Interviewer: The target is an immunity 52 family protein from Photorhabdus: MNYRRDRLGQTQIDFHISIEENEFQLSRLINFINFLISTHSAPYIMVENNAYRIKRKHIFPDRLSAGWMLYLPIEIDPILVPIAEEIISISDKNDKKGSLIITTKDIFDIENQEHINKANNIEICLRDLQILPLMTEL

The starting nanobody, numbered sequentially like the target, is: QVQLQESGGGLVQAGGSLRLSCAASGTTYGLRDMGWYRQAPGKEREFVATISLAGTTNYADSVKGRFTISRDNAKNTVYLQMNSLKPEDTAVYYCAVESIPGGYKTYWGQGTQVTVSS

Designer: Every structure and outcome here comes from computational prediction, with no binding measurements behind it.

Interviewer: Would L53F, in the binder's CDR2, be worth keeping?

Designer: No, predicted binding declines sharply. Leu53 only grazes the target's Ile74, Glu75 and Ile131, and with phenylalanine no reliable complex emerges. The rigid ring may need more room than this spot offers.

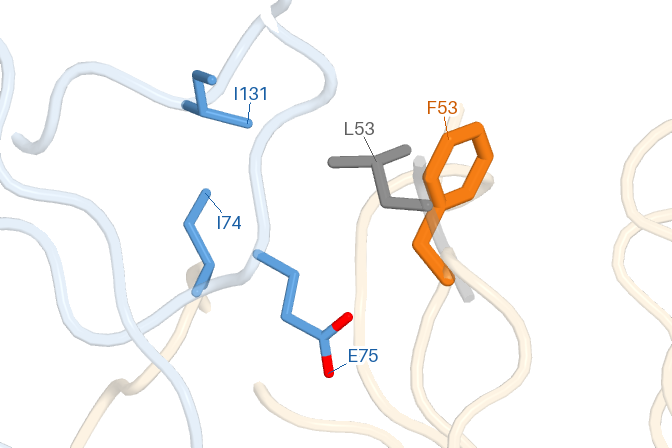
L53F beside target Ile74, Glu75 and Ile131, with the old side chain gray, the new one orange and target residues blue. In every panel, a dashed line is a polar contact in that particular model; the text follows the consensus of the predictions, so the two can differ.

Interviewer: Does the CDR1 mutant Y29F lose affinity?

Designer: Yes, much of its predicted affinity is lost. Tyr29 rests against the target's Pro133 and Glu137, hydrogen bonding to Glu137 and the Leu134 backbone. Phenylalanine lacks only the hydroxyl, yet the binder's placement becomes uncertain, which suggests those bonds matter.

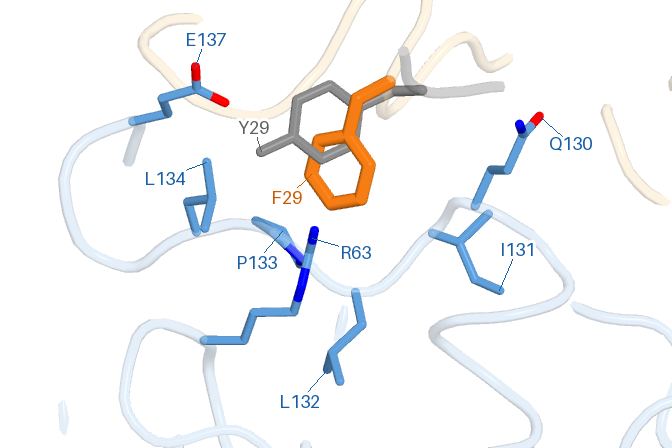
Y29F overlaid on the baseline pose, near target Pro133, Leu134 and Glu137.

Interviewer: Predict the consequence of Y104R, in CDR3, for target engagement.

Designer: Probably much weaker engagement. Tyr104 lies against the target's Ala42, Asp92 and Lys96 and hydrogen bonds to Asp92. Arginine could in principle pair with that aspartate, but no convincing arrangement is predicted. In this sequence, the ring's packing may be hard to spare.

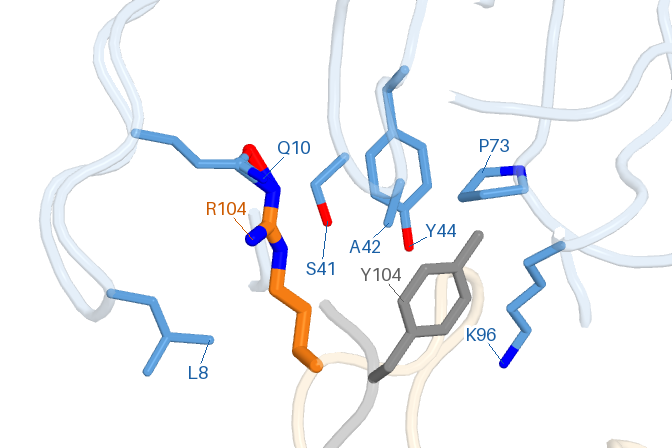
Y104R with target Ala42, Tyr44, Pro73 and Lys96.

Interviewer: With Y104E instead, would the binder hold on more firmly?

Designer: No, far less firmly, according to the prediction, and it finds no settled position. Glutamate might complement the target's Lys96, but it gives up the aromatic surface and could repel Asp92.

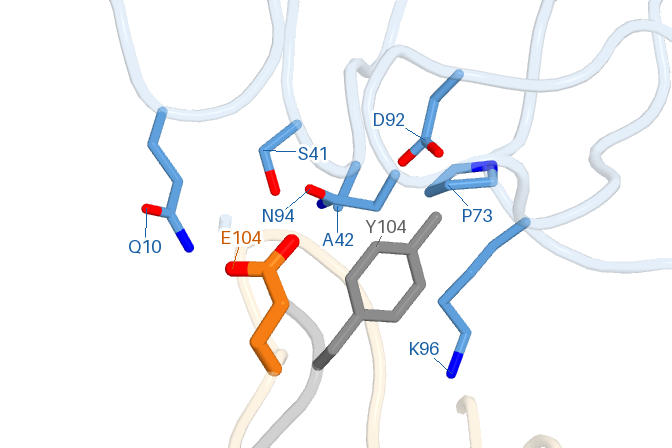
Y104E overlaid on the baseline pose, near target Ala42, Asp92 and Lys96.

Interviewer: Would G102H, also in CDR3, make binding worse or better?

Designer: Much worse, as modelled. Gly102 brushes the target's Glu137 and Leu138, while the histidine mutant cannot be placed reliably. The loop may need glycine's small size or its freedom to bend.

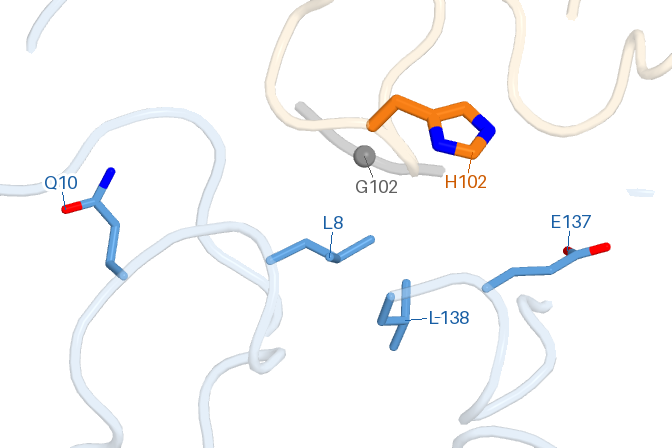
G102H with target Leu8, Gln10, Glu137 and Leu138.

Interviewer: If Y104K were adopted, would it be worth keeping?

Designer: No, computed binding falls steeply, leaving no clear docking position. Lysine's flexible chain apparently cannot replace the tyrosine's fit against target Ala42, Asp92 and Lys96. The starting design remains the baseline.

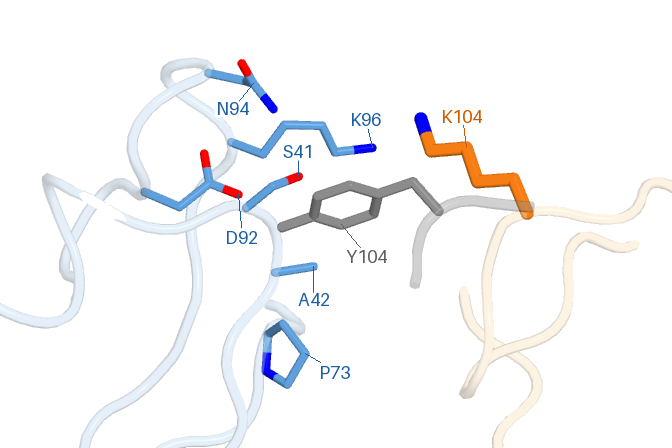
Y104K with target Ala42, Asp92 and Lys96.

Interviewer: Does the CDR3 mutant I100F lose affinity?

Designer: No, it gains predicted affinity and becomes the baseline. Ile100 contacts the target's Ile74 and Ile131, and its backbone hydrogen bonds to Tyr44. Phenylalanine keeps all that and adds packing against Tyr44, Pro73 and Pro133, so the broader ring seems to cover this hydrophobic patch more fully.

The binder's Tyr29 also changes partners. It gives up the target's Leu134 and Glu137, hydrogen bonds to Arg63, and settles against Gln130 and Ile131.

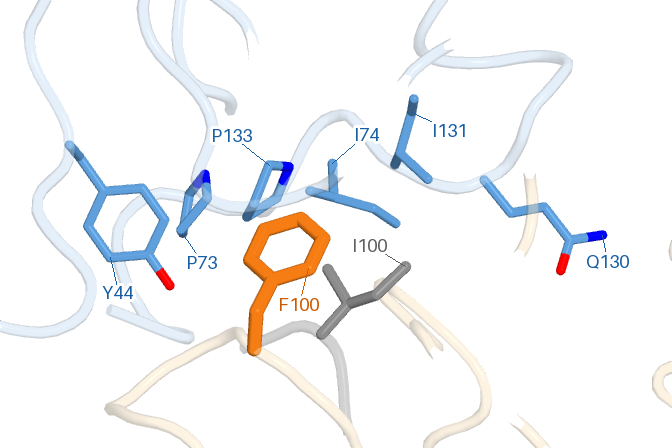
I100F with target Tyr44, Pro73, Ile74, Ile131 and Pro133.

Interviewer: What do you expect A54N, in CDR2, to do to engagement?

Designer: I expect it to be far weaker than in the new baseline. Ala54 sits against the target's Glu75 and Asp77, and asparagine yields no dependable complex. A methyl group may fit where a larger, polar amide is crowded.

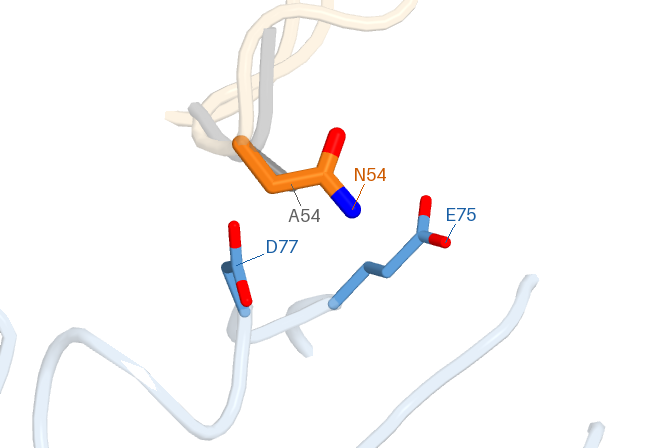
A54N overlaid on the baseline pose, near target Glu75 and Asp77.

Interviewer: Would T56N, further along that loop, give a firmer hold?

Designer: No, the predicted hold is much looser, with no well-defined binding mode. Thr56 hydrogen bonds to target Glu75 in the starting design but only skims it in this baseline. So light a contact doesn't explain the loss.

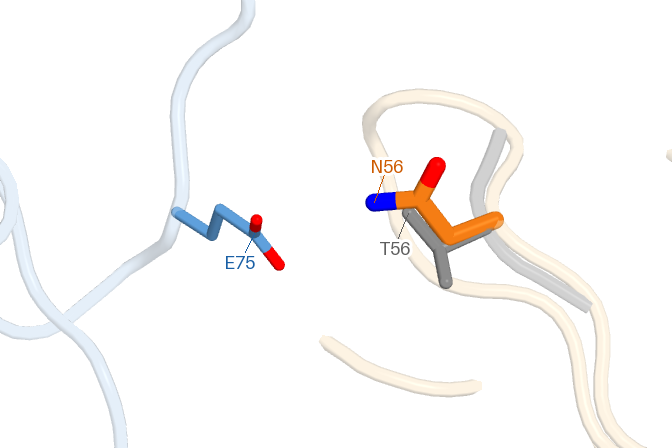
T56N overlaid on the baseline pose, near target Glu75.

Interviewer: Hypothetically, would P101F in CDR3 make this binder worse or better?

Designer: Far worse, by prediction. Pro101 leans on the target's Glu137, and with phenylalanine the binder's position is unresolved. Proline restricts the backbone, so it may help present the neighbouring Phe100 to the target.

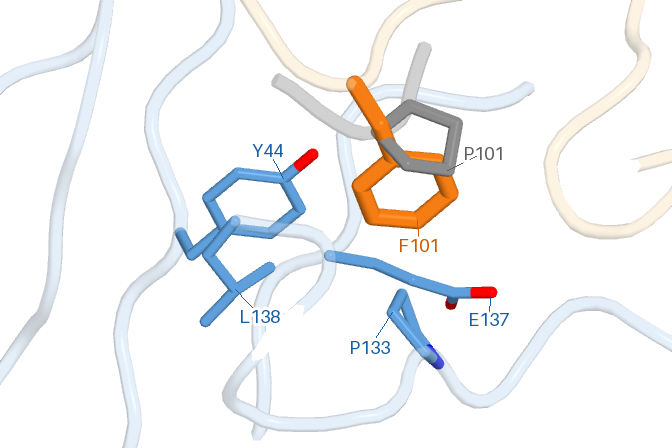
P101F overlaid on the baseline pose, near target Tyr44, Pro133 and Glu137.

Interviewer: Back in CDR1, is Y29S a mutation to keep?

Designer: No, modelled binding declines greatly. In this baseline Tyr29 lies along the target from Gln130 to Pro133, hydrogen bonding to Arg63 and the Leu132 backbone. Serine has a hydroxyl but little reach, and gives no trustworthy complex. Together with the earlier phenylalanine mutant, this suggests the position needs both ring and hydroxyl.

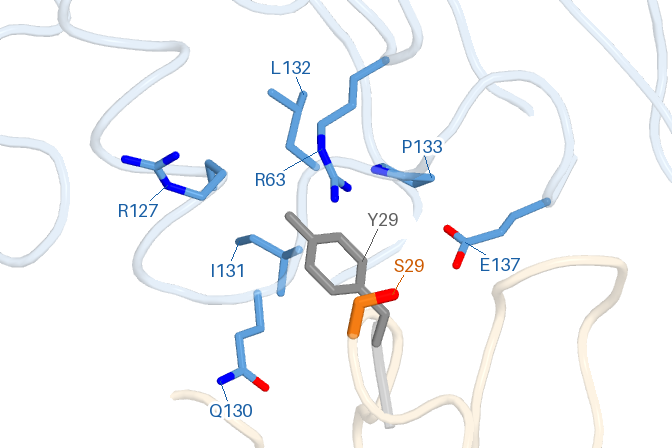
Y29S overlaid on the baseline pose, near target Arg63 and Gln130 through Pro133.

Interviewer: Does Y104R lose affinity when it is made alongside Phe100?

Designer: No, this time it is predicted to gain affinity, and the baseline now carries both mutations. Tyr104 contacts the target's Ala42, Pro73, Asp92 and Lys96, with a hydrogen bond to Asp92. Arginine keeps the Lys96 packing and donates a hydrogen bond to the Pro73 backbone, with no salt bridge to Asp92.

Elsewhere, the backbone of the binder's Thr28 gains a hydrogen bond to target Gln130. The binder's Tyr29 leaves target Arg63, Gln130 and Ile131 and recovers its bonds to Leu134 and Glu137. Only I100F distinguishes this from the earlier arginine mutant, so perhaps the extra packing steadies the loop enough for arginine to be useful.

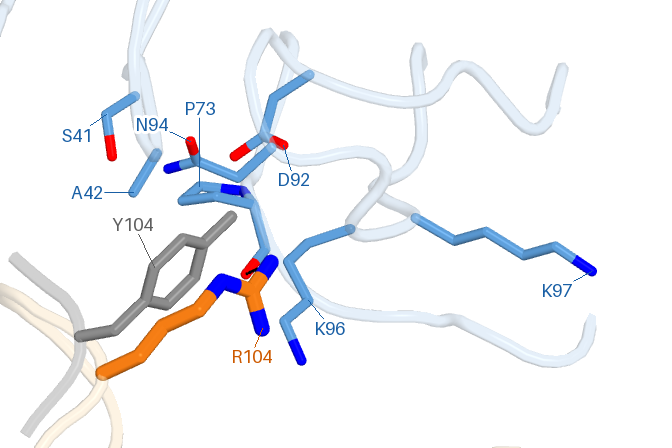
Y104R with target Ala42, Pro73, Asp92 and Lys96.

Interviewer: Predict the consequence of D33E, in CDR1.

Designer: Probably much weaker engagement. Asp33 has no consistent contact with the target, yet one more methylene leaves the predicted complex in doubt. The contacts offer no explanation.

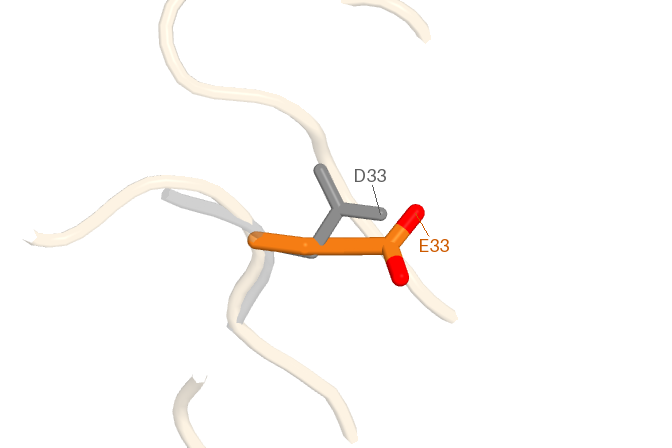
D33E overlaid on the baseline pose, with no target residue close enough to draw.

Interviewer: Would the binder grip more firmly with P101R?

Designer: No, it is expected to grip far less firmly. Pro101 now nestles against the target's Tyr44, Pro133 and Glu137. Arginine offers a charge to match Glu137, but no credible fit results. Since phenylalanine also fails here, proline's compact, rigid shape is probably what counts.

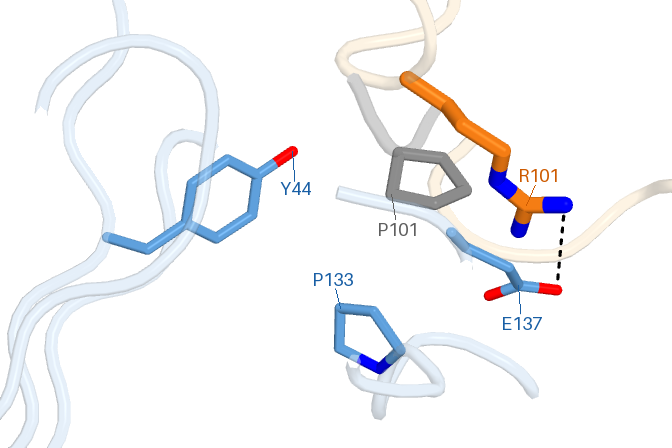
P101R with target Tyr44, Pro133 and Glu137.

Interviewer: Would L53E make binding worse or better?

Designer: Much worse in the prediction, with the binder's location unclear. Leu53 now rests on the target's Ile74. Glutamate would put a charge against that hydrophobic side chain and near the acidic Glu75, both plausible penalties.

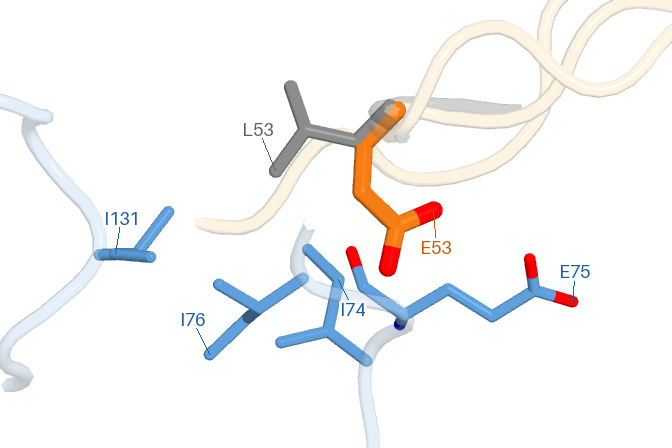
L53E overlaid on the baseline pose, near target Ile74, Glu75, Ile76 and Ile131.

Interviewer: And would L53A be worth adopting?

Designer: No, predicted binding drops heavily and no definite complex appears. Alanine is nonpolar but probably too short to reach target Ile74. All three replacements suggest that leucine's size and shape matter along with its hydrophobicity.

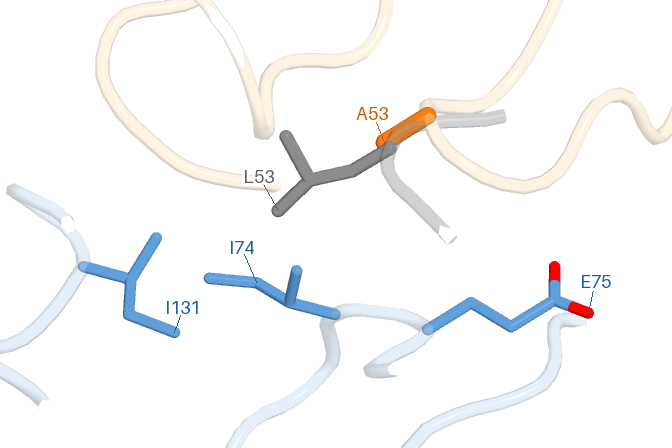
L53A with target Ile74, Glu75 and Ile131.

Interviewer: Which design comes out best overall?

Designer: The one carrying I100F and Y104R, which is predicted to bind far better than the start and has a confidently modelled interface: QVQLQESGGGLVQAGGSLRLSCAASGTTYGLRDMGWYRQAPGKEREFVATISLAGTTNYADSVKGRFTISRDNAKNTVYLQMNSLKPEDTAVYYCAVESFPGGRKTYWGQGTQVTVSS

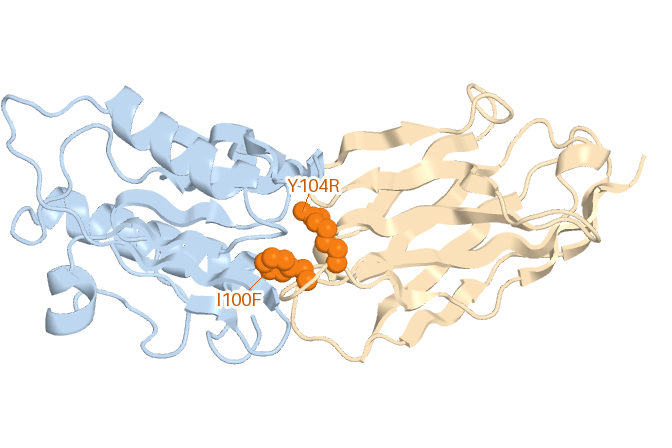
The final complex, with the target pale blue, the binder pale orange, and the I100F and Y104R side chains as orange spheres.

Interviewer: What does this target want from a binder?

Designer: The predictions favor a broad hydrophobic ring at binder position 100, covering the target's Tyr44, Ile74, Ile131 and Pro133. It is followed by a compact Pro101 and by Gly102, whose backbone makes the hydrogen bond to target Tyr44 in the final design. At 104 they favor arginine reaching the target's Pro73 backbone, but only with Phe100 present. With Ile100, tyrosine does far better than any charged replacement tried.

In CDR1 they favor a full tyrosine at 29, bonding to the target's Leu134 backbone and Glu137. The Thr28 and Gly30 backbones hold target Gln130, and Arg32 bonds to the target's Pro73 backbone. In CDR2, Ser52 bonds to target Glu75, leucine suits position 53, and a small alanine suits 54. Positions 28, 30, 32 and 52 are never varied, so their roles rest on contacts alone.

The predictions argue against adding bulk at 53, 54, 101 or 102, trimming 29 or 53, and introducing a charge merely because an opposite one lies nearby. They also favor keeping Asp33 and Thr56, where even mild mutations are costly despite little or no contact with the target.